# Reading the interface of a phosphoesterase minibinder

The target is phosphoesterase HXTX from Bacteroidota.

Target sequence: MQADPLLLTLKTDQKTQEYFDSLRKQYFPAERNWLDAHVMLFHQLPAGEQQILSDIADIAASTTAFGIDIIAPKHIGRGVAYKIESPQLLMIHKRMQALWQQWLIPQDKHSLWPHITIQNKVDPVVAQATLVKVAERFEPFKAVAKGLMLWEYKGGPWNFVAEWLFKAN

Starting minibinder: LFDYNDFDDDDLEGNFKDQFDYLMKLMKKNGNYNKEAEKFLLEKFKIAKKILEEKGPEPVFKFVEKLIMDYLKSQ

Modelled complex:
């Protein structure tokens, strides 16, 4: 028996969360839309490792909420995602990769390409049409990284485990 | 045929696998899928995995998009 793997995501400000949740509701195939919009950091972390929980808590306690830039929608082959730029997010992610190297799957060892997916698992031509539509009036904007969220993978849907807020400004 | 772990429907690395599956299905629909096509796709899939390891997911999407476009132009 294997415990369910854990996923780690970035918590954004509420306005940003609602913005992308709305786009996901509109464009993600309804029969596959198990999740709210999210910024993935790690896809598979081992359950039951106390060091992971303590490291998340320590990083969050030592981090002040920071800006992230929502740059542009991008075609991701079978869907659309919005590219995010944040040097501080990349630094925090690299720190976590170094701390957890012994447990990382290959997917989690790459440099982070921060993004928020609004559509996946559609034909590429559908994704292209979506991209044209959402890019038409898009203006880059700033959002706020507020914390870290931990989830259990349940074969499609995720079960919320915990969140840790960054320090307020 | 194209093995890759996928723990998340949003998994960008799984998307190029799905694009290869799409291309394979398109070849089958058009009557172009044989042992040579299968070998071609497997070789390109290995290249896509190497691009992912070296450069990350964005260049992989462009690589596979070009493969699909080249196939469509040849039809």
């Amino acid at each position: 028996m294997q415990a369910d793997p854990l996923l780690l995501t970035l918590k954004t400000d509420q306005k940003t969360q609602e913005y992308f949740d709305s786009l996901r509701k509109q464009y993600f195939p309804a029969e596959r839309n198990w999740l709210d919009a999210h910024v993935m950091l790690f896809h598979q972390l081992p359950a039951g490792e106390q060091q992971i929980l303590s490291d998340i808590a320590d990083i969050a306690a030592s981090t002040t909420a920071f800006g992230i830039d929502i740059i542009a929608p991008k075609h991701i082959g079978r869907g659309v995602a919005y590219k995010i730029e944040s040097p501080q997010l990349l630094m925090i992610h690299k720190r976590m990769q170094a701390l957890w190297q012994q447990w990382l799957i290959p997917q989690d060892k790459h440099s982070l390409w921060p993004h928020i997916t609004i559509q996946n698992k559609v034909d590429p031509v559908v994704a292209q049409a979506t991209l044209v539509k959402v890019a038409e009036r898009f203006e880059p904007f700033k959002a706020v990284a507020k914390g870290l969220m931990l989830w259990e993978y349940k074969g499609g849907p995720w079960n919320f485990v915990a969140e840790w807020l960054f320090k307020a400004n | 045929l194209f093995d890759y772990n996928d723990f998340d429907d949003d998994d960008l690395e799984g998307n190029f696998k799905d694009q290869f599956d799409y291309l394979m299905k398109l070849m089958k629909k058009n009557g172009n899928y044989n042992k040579e096509a299968e070998k071609f796709l497997l070789e390109k899939f290995k290249i896509a995995k190497k691009i992912l390891e070296e450069k990350g997911p964005e260049p992989v999407f462009k690589f596979v998009e070009k493969l699909i476009m080249d196939y469509l132009k040849s039809q």

All structures and binding changes here are computed predictions, and none is confirmed by measurement.

## 1. Asparagine at position 13

Which is predicted to bind more strongly, the starting binder or a design changing its glutamate 13 to asparagine? Neither: they look equivalent. Glu13 hydrogen bonds to the target's His110, while the shorter Asn13 rests against target Gln107, so that bond seems dispensable. The starting binder remains the template, the best design so far and the basis for the next.

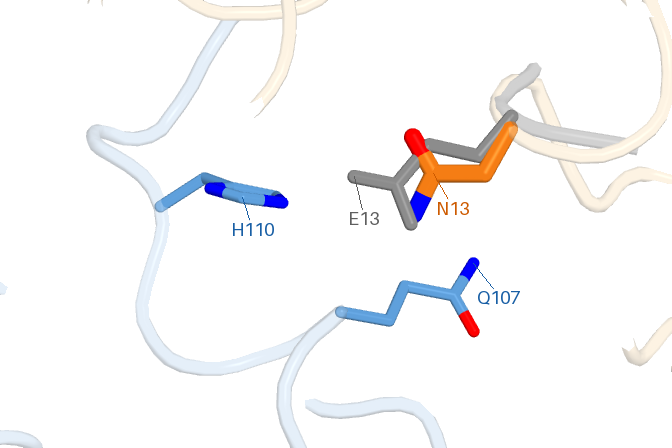
Glutamate 13 (gray) to asparagine (orange), with target Gln107 and His110 in blue. Throughout, dashed lines are the polar contacts of just the one model drawn; some don't hold up in repeat predictions, and the text doesn't count them.

## 2. Arginine at position 13

Is glutamate 13 to arginine likely to make the binder stickier? No, predicted binding is unchanged. From the binder's first helix, Arg13 keeps the hydrogen bond to target His110, adds one to the Ser111 backbone and lies against Gln107. Neither the added contacts nor the reversed charge brings an advantage, and the template stays.

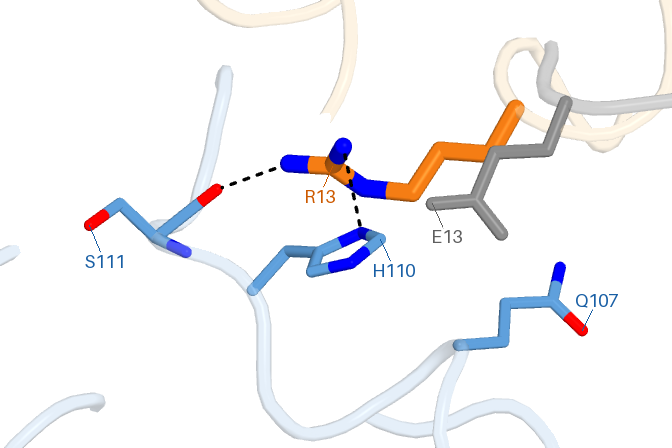
Glutamate 13 to arginine, with target Gln107, His110 and Ser111.

## 3. Positions 10, 53 and 57

Consider aspartate 10 to valine, glutamate 53 to glycine and proline 57 to isoleucine. Do they raise, lower or preserve binding? They are predicted to lower it. In the template, Asp10 touches target Thr117, Glu53 grazes target His110, and Pro57 sits against target Trp113. The design cannot be placed reliably on the target, so it is dropped with no single substitution to blame.

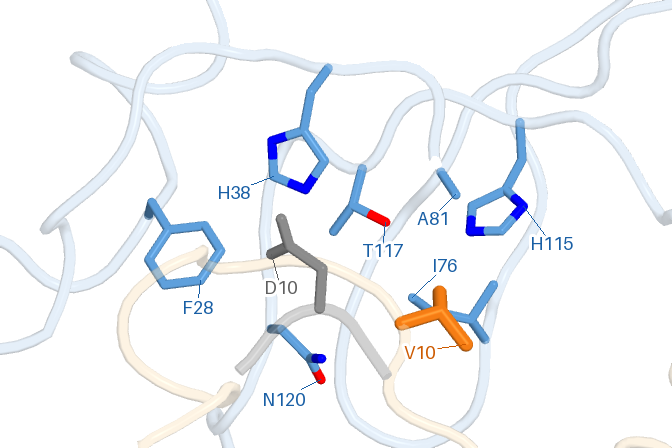
Aspartate 10 to valine, overlaid on the template's pose near target His38, His115 and Thr117.

## 4. Positions 13, 53 and 61

How does a design with glutamate 13 to threonine, glutamate 53 to histidine and phenylalanine 61 to asparagine rank against the template? The template is predicted to bind more strongly, and it stays. No dependable bound structure emerges. Losing the hydrophobic contact between binder Phe61 and target Ile76 is a plausible cause, but the other substitutions could also contribute.

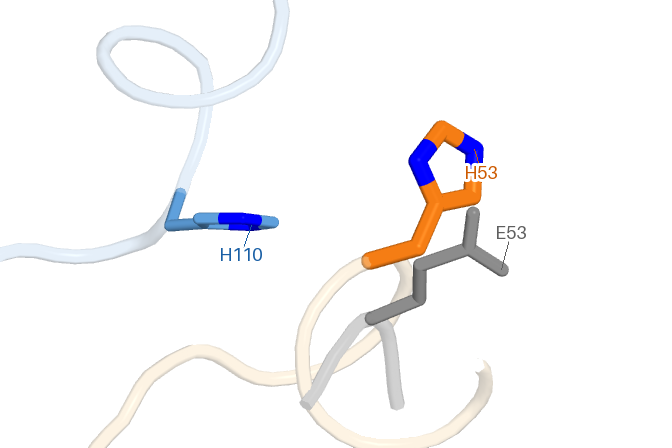
Glutamate 53 to histidine, with target His110.

## 5. Glutamate at position 18

Should aspartate 18 to glutamate tighten the binder's hold? No, modelled binding is about the same. Both first-helix side chains lie against target Arg78, but the longer glutamate forms its salt bridge with that arginine instead of target Lys121 as the binder shifts. It looks like an even trade, and the template keeps Asp18.

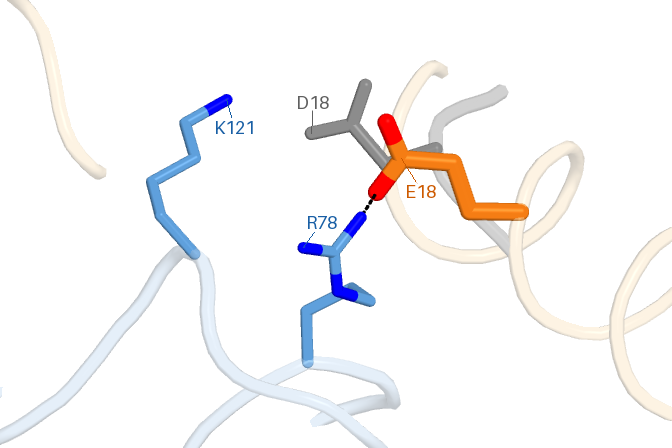
Aspartate 18 to glutamate, with target Arg78 and Lys121.

## 6. Tryptophan at position 6

Does aspartate 6 to tryptophan raise, lower or preserve binding? It is predicted to preserve it. Asp6, in the binder's opening loop, forms a salt bridge with target Lys121. With tryptophan the binder repositions and the ring meets target Gln107, which may offset the lost charge pair. The template is unchanged.

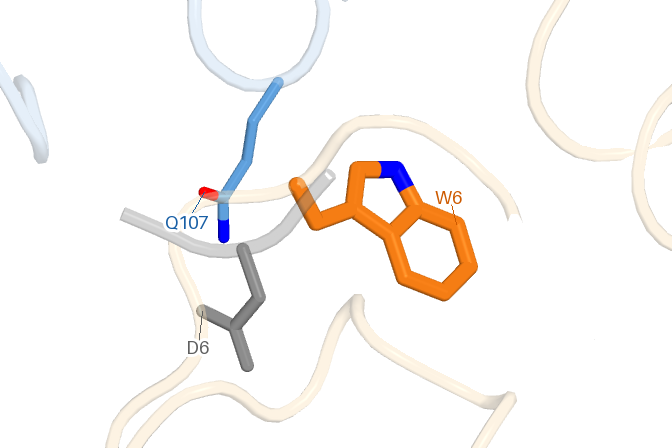
Aspartate 6 to tryptophan near target Gln107, with the old binder overlaid on the new pose.

## 7. Glutamate at position 9

Rank aspartate 9 to glutamate against the template: which binds more strongly? The new design is predicted to be far stronger. Asp9, in the same loop, touches target Phe28 and makes a backbone hydrogen bond with target Asn120. Glu9 keeps both and reaches further across the target, forming a salt bridge with Arg24, a hydrogen bond with His38 and a contact with Leu35.

The binder also resettles, giving its Asp10 backbone hydrogen bonds with target His43 and Gln107. The extra methylene probably carries the carboxylate to partners that aspartate cannot reach. This design becomes the template.

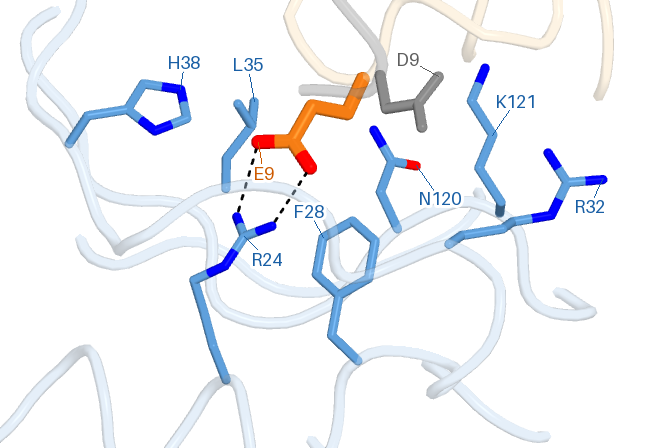
Aspartate 9 to glutamate, with target Arg24, Phe28, Leu35, His38 and Asn120.

## 8. Leucine at position 9

Is glutamate 9 to leucine likely to make the binder stickier? No, it is predicted to be far less sticky. Leu9 still meets the target's Phe28 and Asn120 but loses Arg24, Leu35 and His38, and the binder shifts. A greasy side chain apparently cannot stand in for the carboxylate, so Glu9 stays.

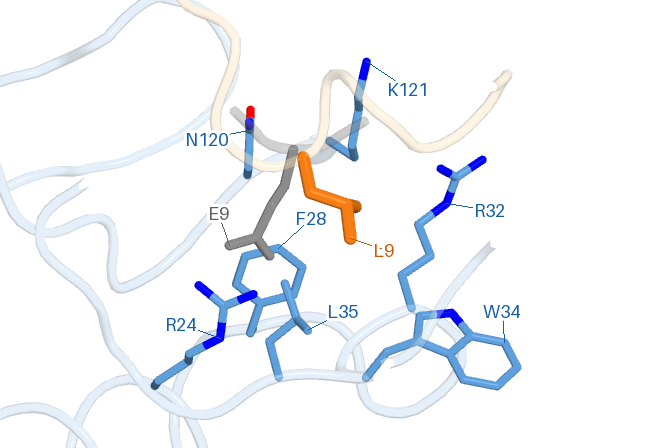
Glutamate 9 to leucine, with target Arg24, Phe28, Leu35 and Asn120.

## 9. Glycine at position 8

What does aspartate 8 to glycine do to binding? It lowers it in the prediction. Asp8 only brushes target Lys121, and Gly8 only brushes target Tyr153, so direct contacts explain little. Glycine may loosen the loop, where binder Asp10 loses its backbone hydrogen bond with target Gln107, although other bonds form. The template keeps Asp8.

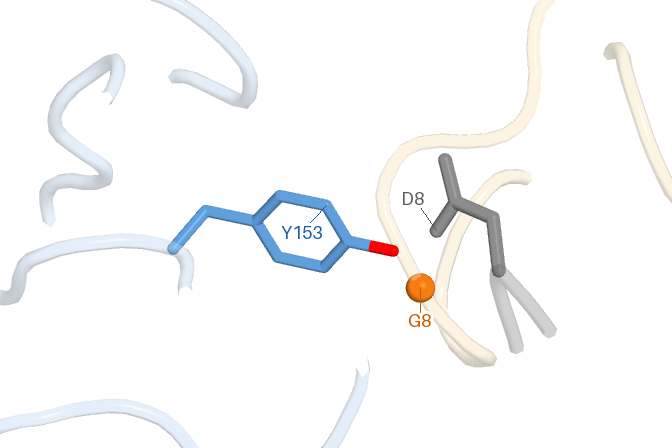
Aspartate 8 to glycine, with target Tyr153.

## 10. Valine at position 12

Which binds more strongly, the template or a design with leucine 12 to valine? The prediction favors the template, which stays. Leu12, in the first helix, leans on target Trp113, while Val12 also touches target Ile76 and His115. However, the binder moves, and its Glu9 parts from target Arg24, Phe28 and Leu35. Seating the shorter, branched side chain seems to cost more valuable contacts nearby.

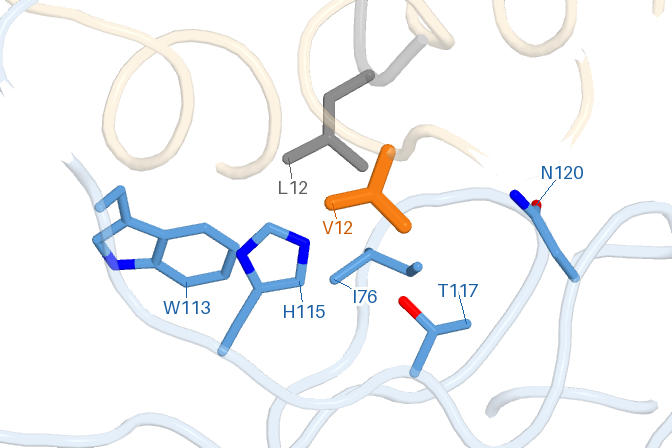
Leucine 12 to valine, with target Ile76, Trp113 and His115.

## 11. Glycine at position 18

Would aspartate 18 to glycine make the binder stickier? Yes, it is predicted to. Gly18 gives up the salt bridge with target Arg78 and scarcely reaches that residue. Elsewhere, binder Asp6 pairs with target Lys121 and binder Phe7 engages target Asn120 and Lys121, though Glu9 loses its bond to target His38. Removing the side chain may let the loop settle more favorably. Gly18 joins the template.

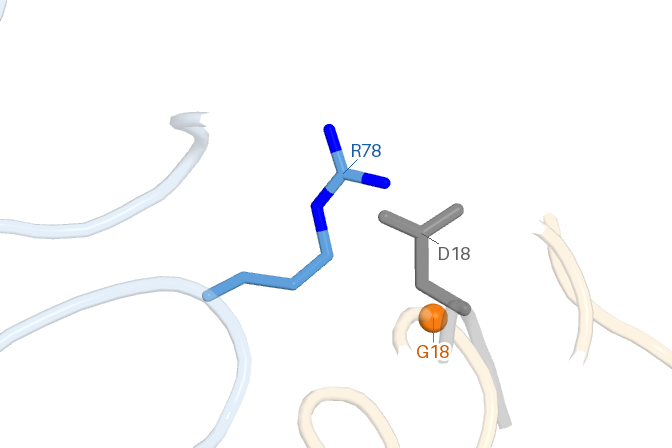
Aspartate 18 to glycine, with target Arg78.

## 12. Histidine at position 9

Consider glutamate 9 to histidine. Does binding rise, fall or hold? It is predicted to fall. His9 merely skims the target's Met40 and Asn120, losing the Arg24 salt bridge and the packing against Phe28 and Leu35 as the binder shifts. Alongside aspartate and leucine, this suggests that the position needs both negative charge and reach. Glu9 is retained.

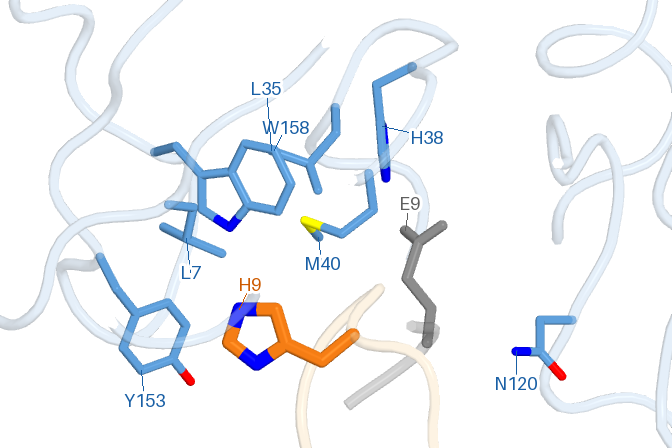
Glutamate 9 to histidine, with target Leu35, His38, Met40 and Asn120.

## 13. Leucine at position 65

How does glutamate 65 to leucine rank against the template? The new design appears stronger in the prediction. Both side chains, on the third helix, rest against target His75, so that contact alone does not explain the gain. Shedding a charge there may help, as may changes in the binder's loop, where Asp6 gains a salt bridge with target Arg78. Leu65 is carried forward.

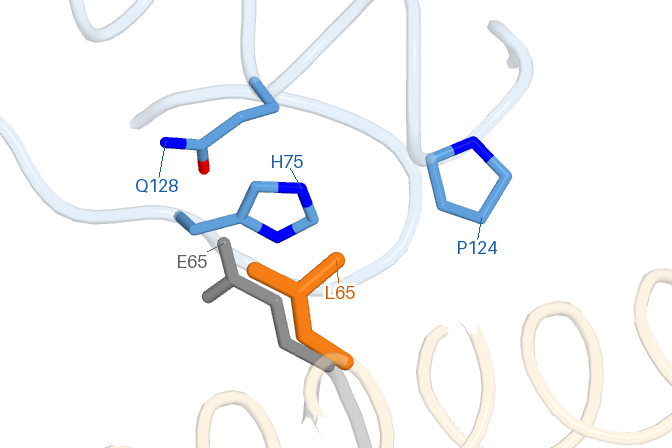
Glutamate 65 to leucine, with target His75, Pro124 and Gln128.

## 14. Aspartate at position 7

Is phenylalanine 7 to aspartate likely to strengthen the grip? No, computed binding stays level. Phe7 makes only glancing contact with the target's Arg32 and Lys121, while Asp7 forms a salt bridge with Arg32. The cost of pulling water away from those charges may cancel their attraction. The template keeps Phe7.

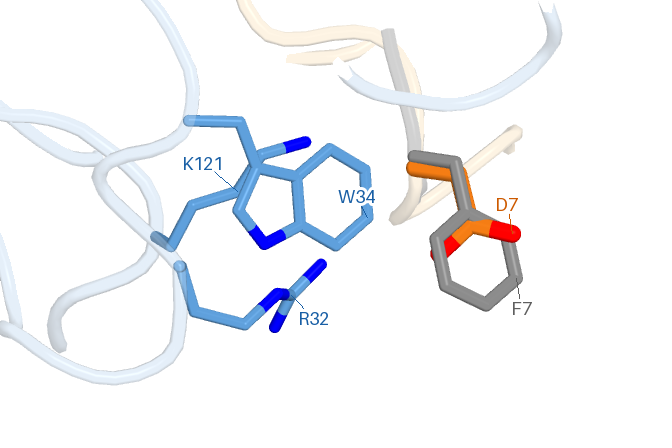
Phenylalanine 7 to aspartate, with target Arg32, Trp34 and Lys121.

## 15. Serine at position 11

Does aspartate 11 to serine raise, lower or preserve binding? It is expected to preserve it. Either loop residue just grazes target Gln107, which may be why the choice matters little. Binder Asp6 and Asp8 lose bonds to target Lys121 without evident cost, and the template stands.

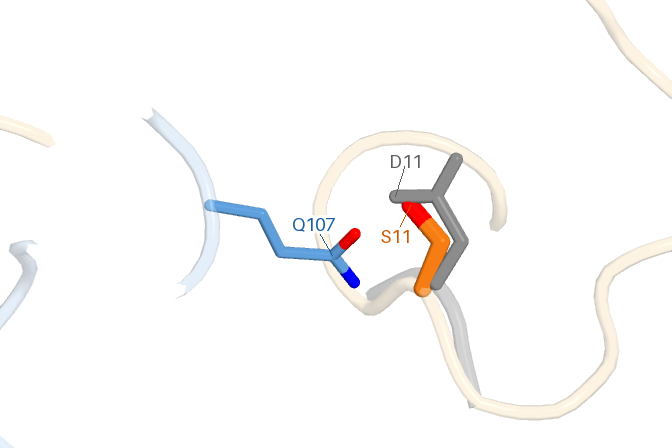
Aspartate 11 to serine, with target Gln107.

## 16. Positions 16, 52 and 65

Which binds more strongly, the template or a design with phenylalanine 16 to tyrosine, leucine 52 to phenylalanine and leucine 65 to glutamine? The new design is predicted to be stronger. Position 16 makes no lasting target contact before or after. On the second helix, Phe52 reaches target His110, which Leu52 does not hold in the template. Gln65 stays against target His75 and adds a hydrogen bond to it. Ring packing and the new bond may both help, but their effects cannot be separated. All three substitutions are kept.

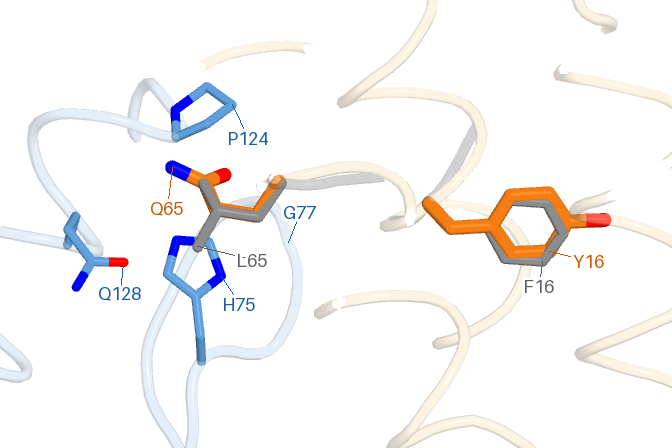
Leucine 65 to glutamine and phenylalanine 16 to tyrosine, with target His75, Gly77, Pro124 and Gln128.

## What this target wants

Design 16 is the best overall, with a confidently modelled interface and predicted binding far stronger than the starting binder's. It carries Glu9, Tyr16, Gly18, Phe52 and Gln65.

Final sequence: LFDYNDFDEDDLEGNYKGQFDYLMKLMKKNGNYNKEAEKFLLEKFKIAKKIFEEKGPEPVFKFVQKLIMDYLKSQ

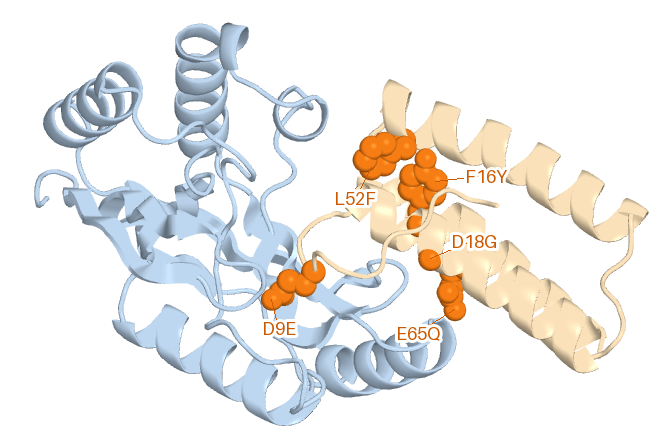
The final complex, with the target pale blue, the binder pale orange and side chains that differ from the start as orange spheres.

The predictions favor an acidic binder loop, above all glutamate at position 9, long enough to pair with target Arg24 while lying against Phe28 and Leu35. Beside it, binder Asp10 hydrogen bonds with the target's His38, His43 and Gln107. Binder Asp6 pairs with the target's Arg32, Arg78 and Lys121, although the starting binder tolerates tryptophan there.

The helices supply most of the packing. Binder Leu12 and Pro57 meet target Trp113, Phe61 covers target Ile76, and Tyr22 and Ile68 touch target Pro124. Polar support comes from binder Asn15, bonded to target Ile76 and Asn120, and binder Glu58, paired with target Lys74 and Lys83. Of these positions, only 12 is varied alone. The predictions also favor glycine over aspartate at 18 and an uncharged residue at 65, and possibly an aromatic ring at 52.

They disfavor aspartate, leucine or histidine at 9, glycine at 8, valine at 12, and the combined changes that remove Asp10 and Pro57 or Phe61. Extra polar contacts at 7 and 13 bring no predicted gain, so a new contact is best judged by what happens to the rest of the interface, especially Glu9.